Side-chain swaps in a minibinder for a SOUL heme-binding protein

The starting design is a 65-residue minibinder with three helices, set against a SOUL heme-binding protein from the PVC group.

Target sequence: MPKRRHNMKTHTLGILMALTLTTHAYEKAFDPTPAGTTEIKTIPQRTLLTSQRTENYFAANNNLFGNLFRYIRQHDLPMTTPVKANIMPGQMGFYIDQKNQHKSLPNTDTVTLTTEPARTVISLGQRGGYSQKNYQTALRNLQQELAARPDWKAHGPPYAIFWNGPYIPNFAKKFEVHIPIEPSQP

Starting binder: QFTPAELLEILIYFIQVLEALDNNDYDAFEGFAPDDDDDFDFDDPDFKDYVKEDIKEFIREYIEE

Modelled complex:
């Protein structure tokens, strides 16, 4: 046992041993788009908890995560992946797991229960931190991809999908940008 | 996916996060977790557990890939 003499390594060893304990996969609301790829996919009908602000999602003083995290703790709901982000107005959504789809969950001043119908999206997967610059670059690239596909047209505002939590290093994080789409009618 | 150098950086980062969590040193945290939410309790053991589970999930997904 290291000392410090006596205890210098004890907290580090305890942390490492905690990481070897059993882990539970977070339920995924849908399959991710692999980083560096673009695909067209259907997002199934999903129920979300949403919190909204008047400002842009990326503006300072964003309390949306705190509102949602407190809500799921108070209602005994598990964390899921991904997190949905609408940019203007700023909105964050947590997907409710399948087991709790029928749970009676109230709206509050800060959190609203929302059901989103199934939709088709063009999706670009990307590695990188969850910044406005990275979002806008990915969105611009995705818009070019959509423009190259005359059989499809945009059918709603774009949004982000964040797959990782806050303390994953930025270069290792994954996100997607979605544009809702529908078939073009010549 | 990640080079050995990148994997080392990720592991060092996780150790730093876990030590910061143990020391209640919130200046080491980055990401979408609220750094400007005045009402958020970073000392909350459930939040600390969430951070630890998030790290474990990232590692598990990487190993399974």
């Amino acid at each position: 046992m290291p000392k410090r003499r006596h205890n210098m390594k004890t907290h580090t060893l305890g942390i490492l041993m905690a990481l070897t304990l059993t882990t539970h996969a977070y339920e995924k609301a849908f399959d991710p788009t692999p980083a560096g790829t673009t695909e067209i996919k259907t997002i199934p009908q999903r129920t979300l908890l949403t919190s909204q602000r008047t400002e842009n999602y990326f503006a300072a003083n964003n309390n949306l995560f705190g509102n949602l995290f407190r809500y799921i703790r108070q209602h005994d709901l598990p964390m899921t992946t991904p997190v949905k982000a609408n940019i203007m107005p700023g909105q964050m959504g947590f997907y409710i797991d399948q087991k709790n789809q029928h749970k009676s969950l109230p709206n509050t001043d800060t959190v609203t229960l929302t059901t989103e119908p199934a939709r088709t999206v063009i999706s670009l997967g990307q590695r990188g931190g969850y910044s406005q610059k990275n979002y806008q670059t990915a969105l611009r690239n995705l818009q070019q991809e959509l423009a190259a596909r005359p059989d499809w047209k945009a059918h709603g505002p774009p949004y982000a999908i964040f797959w990782n939590g806050p303390y994953i290093p930025n270069f290792a994080k994954k996100f997607e940008v979605h544009i809702p789409i529908e078939p073009s009618q010549p | 996916q990640f080079t050995p150098a990148e994997l080392l950086e990720i592991l060092i980062y996780f150790i730093q996060v876990l030590e910061a969590l143990d020391n209640n040193d919130y200046d080491a945290f980055e990401g979408f977790a609220p750094d400007d939410d005045d009402d958020f309790d970073f000392d909350d053991p459930d939040f600390k557990d969430y951070v630890k589970e998030d790290i474990k999930e990232f590692i598990r997904e990487y190993i399974e890939e």

The binder's first helix lies along the target's loop around Pro169, its third helix reaches from target Phe65 and Phe69 across to Tyr26, and an acidic binder loop passes target Asn61. All structures and binding changes here are a computer model's predictions, not laboratory observations. Each new design is compared with the baseline, the best design so far.

Does swapping binder Glu19 to Asn enhance affinity, reduce it or prove neutral? It enhances predicted affinity, and Asn19 enters the baseline. Glu19, in the first helix, has no consistent partner, and Asn only grazes target Thr12. The binder shifts, however, bringing its Phe40 onto target Pro166 and its Phe42 onto target Tyr167 while giving up some other contacts. The benefit may come from this repositioning.

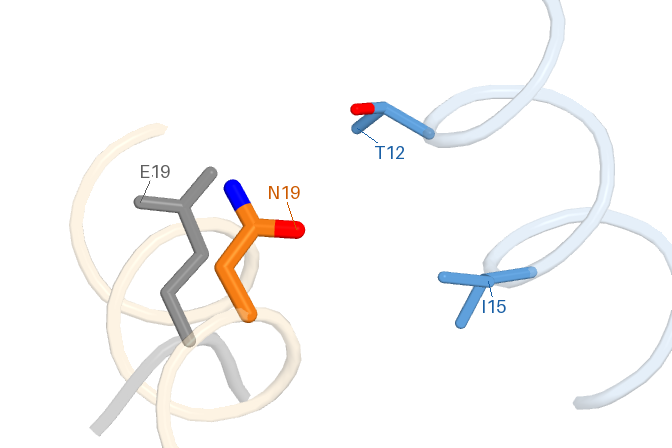
Glu19 to Asn near target Thr12 and Ile15, with the old side chain gray, the new one orange and target residues blue. The close-ups each come from a single predicted structure, whose polar contacts are dashed; the text counts only contacts that most of the models share.

What does binder Glu57 to Ile do to affinity? It raises it in the model, and the swap is kept. In the third helix, Glu57 rests against target Ala25 and Tyr26 and hydrogen-bonds to the latter's backbone. Ile gives up that bond and lies along target Thr23, His24 and Tyr26, while binder Asp54 gains a hydrogen bond to Tyr26. This stretch seems to suit a nonpolar side chain better than a charged one.

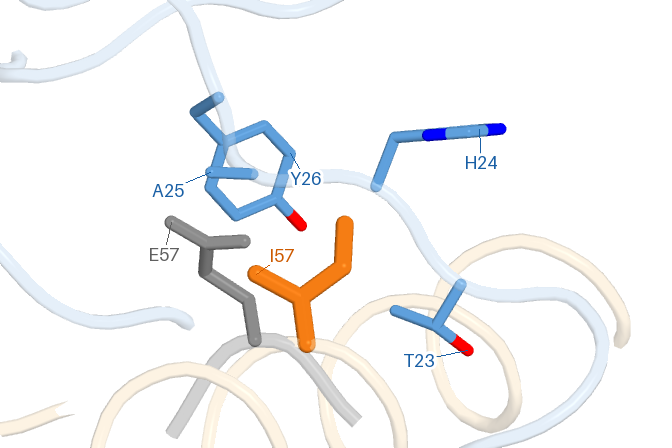
Glu57 to Ile beside target Thr23, His24, Ala25 and Tyr26.

Does a design with binder Pro34 to Asp outperform the baseline? No, they are predicted to perform alike, so Pro34 stays. This loop proline touches target Pro166, whereas Asp forms a hydrogen bond with target Asn170 and a salt bridge with Lys173. Binder Asp35 loses its own bond to Asn170, so gains and losses may cancel.

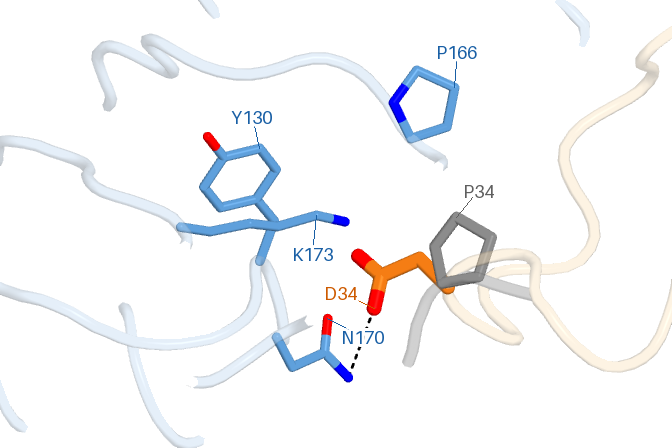
Pro34 to Asp with target Tyr130, Pro166, Asn170 and Lys173.

Consider binder Phe29 to Tyr, Asp35 to Asn and Tyr50 to Leu together: do they raise, lower or preserve binding? They lower predicted binding, and none is kept. Tyr29, in the second helix, still meets target Tyr167. Asn35 loses the aspartate's hold on target Ser131 and Asn170 and only brushes Tyr57 and Tyr130. Leu50, in the third helix, keeps target Phe69 and Met79 but loses Phe65 and Pro166. The binder also moves, and this design alone cannot assign blame.

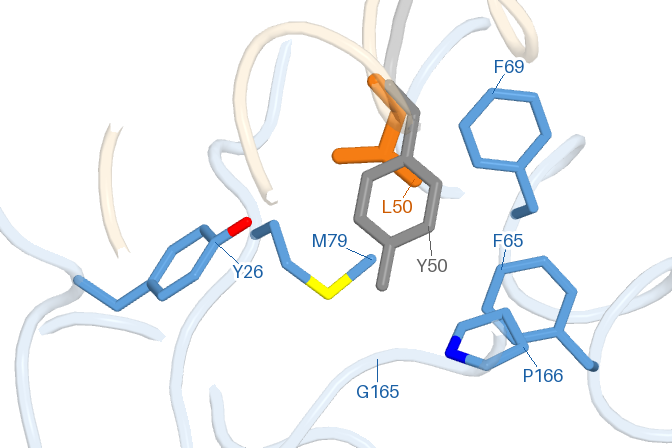
Tyr50 to Leu among target Phe65, Phe69, Met79 and Pro166.

Is binder Tyr50 to Leu on its own enhancing, reducing or neutral? It reduces predicted affinity, so Tyr50 stays. Leu reaches target Phe65, Phe69 and Met79 but not Pro166, and the binder's loop loses hydrogen bonds to target Asn62 and Asn170. A broad aromatic ring probably fills this hydrophobic patch better than a smaller, branched side chain.

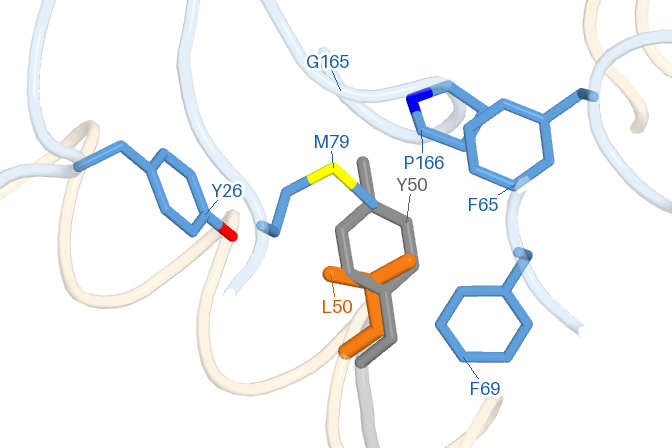
Tyr50 to Leu alone, with target Phe65, Phe69, Met79 and Pro166.

What happens to affinity with binder Leu11 to Gln? Computed affinity is essentially unchanged, and the baseline stands. Neither side chain at this first-helix position has a lasting contact with the target, which probably explains the indifference.

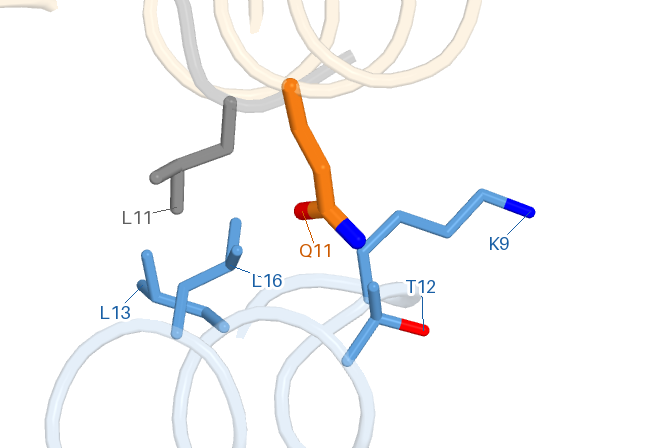
Leu11 to Gln near target Lys9, Thr12, Leu13 and Leu16.

Do binder Asp38 to Ala, Asp39 to Thr and Tyr50 to Phe together outperform the baseline? Yes, the model favors them, and all three carry forward. In the loop, Ala38 skims target Asn62 just as Asp did. Thr39 keeps the backbone-to-backbone bond with Asn62, adds a hydrogen bond to that residue's backbone and touches target Asn61. Phe50 holds target Phe65, Phe69 and Met79, though here it misses Pro166. Thinning the loop's crowded negative charge may help, but no swap can be credited individually.

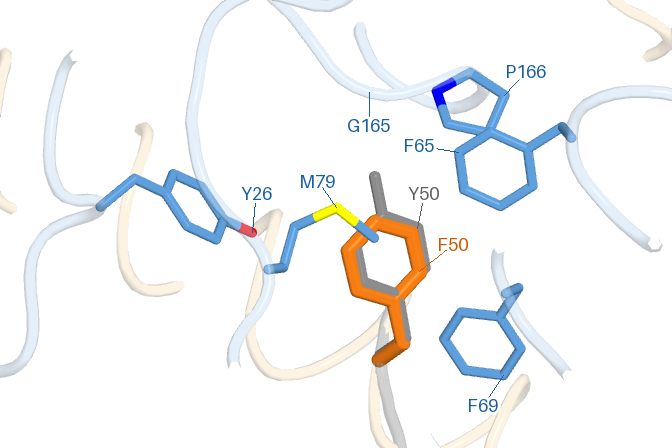
Tyr50 to Phe among target Phe65, Phe69, Met79 and Pro166.

Consider binder Phe40 to Glu: is binding raised, lowered or preserved? Predicted binding rises, and Glu40 joins the baseline. The loop's Phe40 sits against target Phe65, Pro166 and Tyr167, while Glu instead forms a salt bridge with target Arg70. Binder Asp36 gains backbone hydrogen bonds with target Asn62 and Tyr130, and binder Thr39 bonds to Tyr167. A charge pair and a better-seated loop apparently outweigh the lost ring.

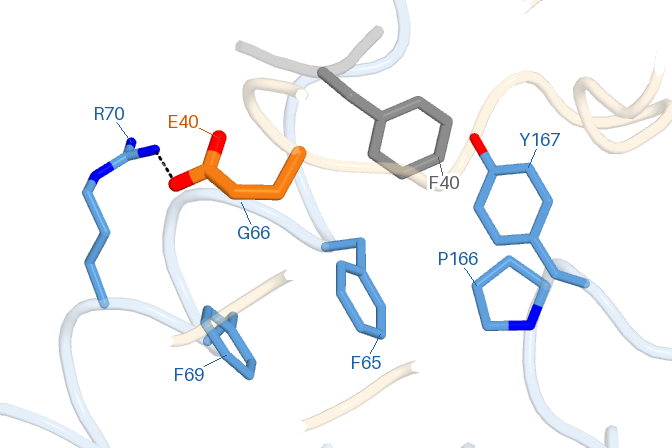
Phe40 to Glu with target Phe65, Arg70, Pro166 and Tyr167.

Is binder Phe2 to His enhancing, reducing or neutral? It is predicted to be neutral and is not adopted. Near the chain's start, Phe2 leans on target Arg127, Phe171 and Ala172, where His finds no regular partner. The first helix loses some contacts too, but binder Glu65 gains salt bridges with target Arg127 and Lys174, which may compensate.

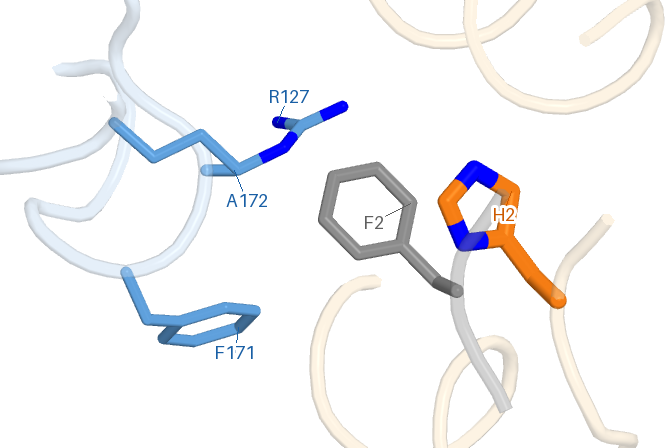
Phe2 to His beside target Arg127, Phe171 and Ala172.

What does binder Phe32 to Leu do to affinity? It lowers modelled affinity, so Phe32 remains. The second-helix ring lies against target Tyr167, which Leu scarcely reaches. Other binder residues move in on Tyr167, but first-helix contacts with target Ile168 and Pro169 are lost. Ring-to-ring contact seems valuable here.

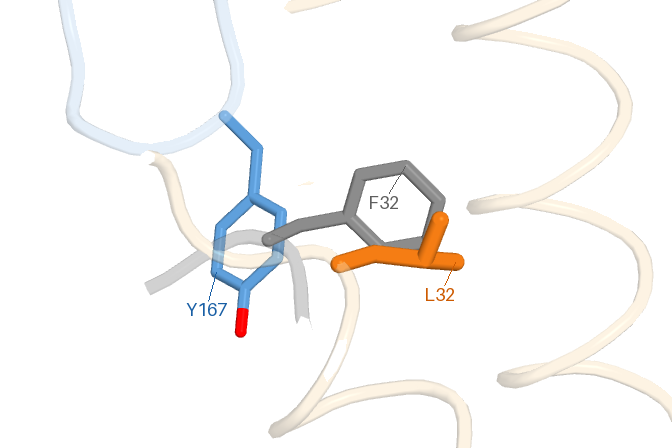
Phe32 to Leu next to target Tyr167.

Does binder Phe50 to Val outperform the baseline? No, it is predicted to bind far worse and is dropped. In this baseline, Phe50 spans target Phe65, Phe69, Met79 and Pro166. Val reaches only Phe69 and Met79, and binder Pro34 and Asp35 also lose contacts. Together with the Leu result, this suggests that the patch needs a large aromatic side chain.

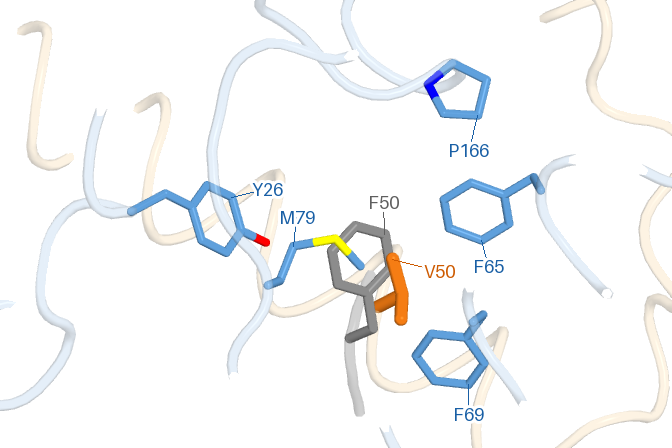
Phe50 to Val among target Phe65, Phe69, Met79 and Pro166.

Consider binder Ile57 to Val: does it raise, lower or preserve binding? It preserves predicted binding, and Ile57 stays. The shorter Val lets go of target Thr23 and His24 but keeps Tyr26. Since both match or exceed the design that improved on Glu, a nonpolar contact with Tyr26 may matter more than reach.

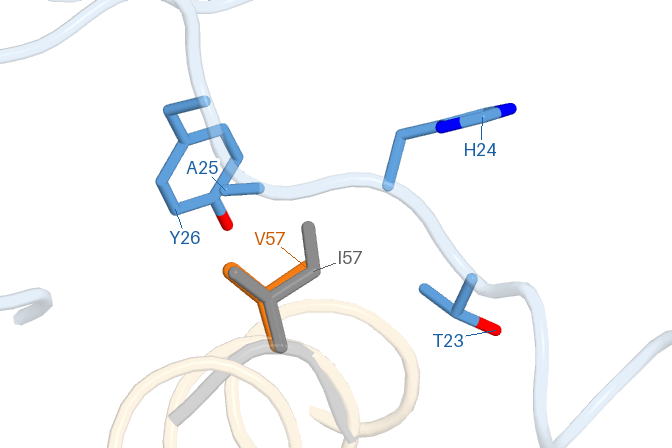
Ile57 to Val beside target Thr23, His24, Ala25 and Tyr26.

Is binder Asp35 to Lys enhancing, reducing or neutral? It reduces computed affinity and is set aside. Asp35 touches target Ser131 and hydrogen-bonds to Asn170, whereas Lys settles on no partner, and some other binder contacts rearrange. A short acidic side chain that accepts hydrogen bonds appears to suit this spot better than a long positive one.

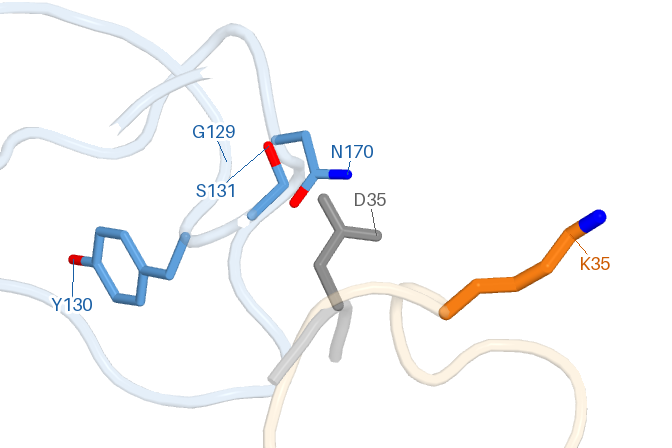
Asp35 to Lys with target Gly129, Tyr130, Ser131 and Asn170.

What becomes of affinity with binder Asp37 to Gly? The model has it falling, so Asp37 remains. Its hydrogen bond to the backbone of target Asn61 gives way to a bond between the glycine's backbone and that of target Asn62. That exchange does not clearly explain the drop, though glycine may make the loop more flexible and costlier to hold in place.

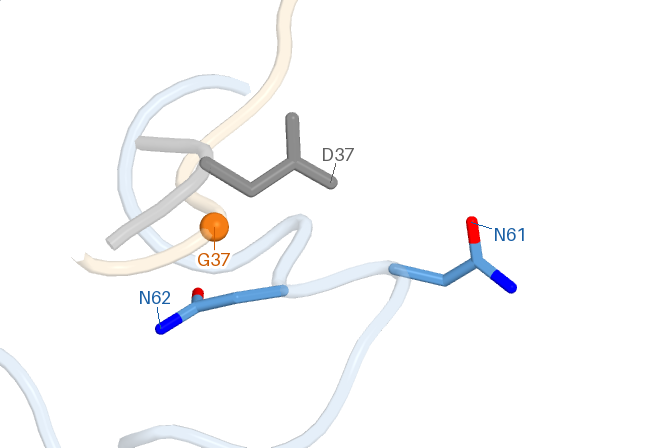
Asp37 to Gly beside target Asn61 and Asn62.

Do binder Tyr13 to Leu, Phe14 to Val and Pro34 to Ala together outperform the baseline? No, predicted binding is far worse, and none is kept. Both first-helix rings cover target Ile168 and Pro169. Leu13 retains only Pro169, and Val14 leaves both, merely grazing target Leu19. Ala34 loses the proline's contacts with target Pro166 and Tyr167, and the binder shifts. Uncovering this target loop is a plausible cause, but the swaps' separate effects are unknown.

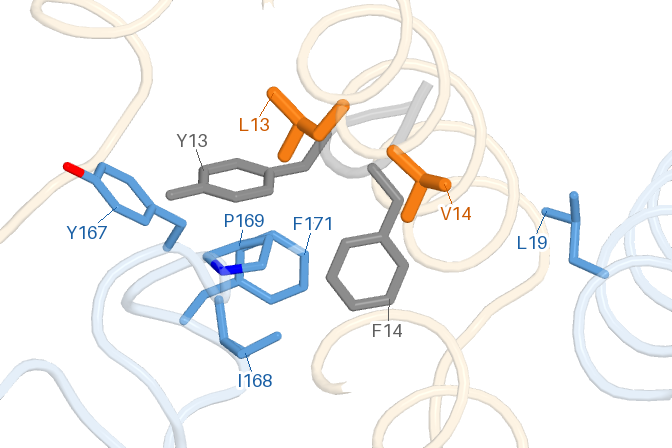
Tyr13 to Leu and Phe14 to Val with target Leu19, Ile168 and Pro169.

Consider binder Gln1 to Gly, Asp37 to Gly and Lys56 to Leu: is binding raised, lowered or preserved? It is predicted to fall, and the baseline stands. Gly1 loses a faint touch on target Arg127, and Leu56, in the third helix, keeps target Thr23 but loses Leu19. Gly37 bonds through its backbone to target Asn61 and Asn62, while binder Asp36 and Thr39 lose their bonds to target Tyr130 and Tyr167, respectively. Gly37 is unfavorable alone, so it may account for the drop.

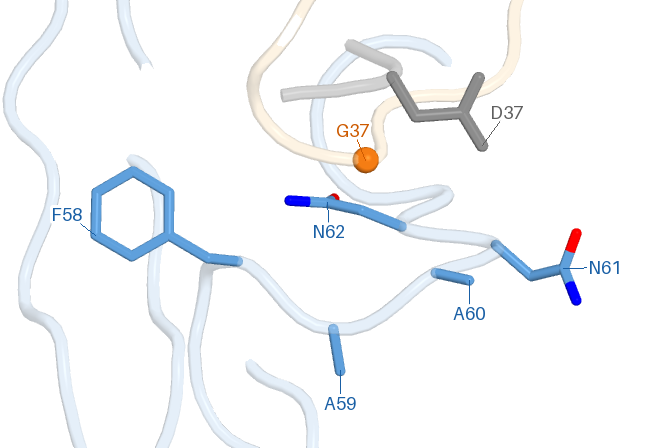
Asp37 to Gly with target Phe58, Asn61 and Asn62.

The best design overall carries Glu19 to Asn, Asp38 to Ala, Asp39 to Thr, Phe40 to Glu, Tyr50 to Phe and Glu57 to Ile. It is predicted to bind far better than the starting design, and its interface is modelled with confidence.

Final binder: QFTPAELLEILIYFIQVLNALDNNDYDAFEGFAPDDDATEDFDDPDFKDFVKEDIKIFIREYIEE

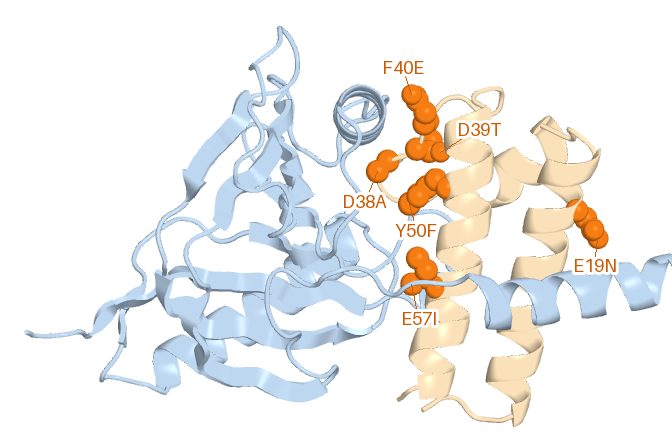
The whole final complex, with the target pale blue, the binder pale orange and the side chains that differ from the start as orange spheres.

What does this target want from a binder? The predictions favor an aromatic ring at binder position 50 for target Phe65, Phe69 and Met79, and another at 32 for target Tyr167. Rings at 13 and 14, over target Ile168 and Pro169, also look worth keeping, though they are changed only as part of a group. At 57, Ile or Val suits target Tyr26.

In the binder's loop, the predictions favor Asp35 for target Asn170, Asp37 for the backbone of target Asn61 and Glu40 for target Arg70. Asn19 is favored despite little direct contact, and Ala38 and Thr39 as a package with Phe50. Binder positions 2, 11 and 34 tolerate the single swaps tried. The changes to avoid, by these predictions, are smaller aliphatic side chains at 32 or 50, Lys at 35, Gly at 37 and shrinking 13, 14 and 34 together.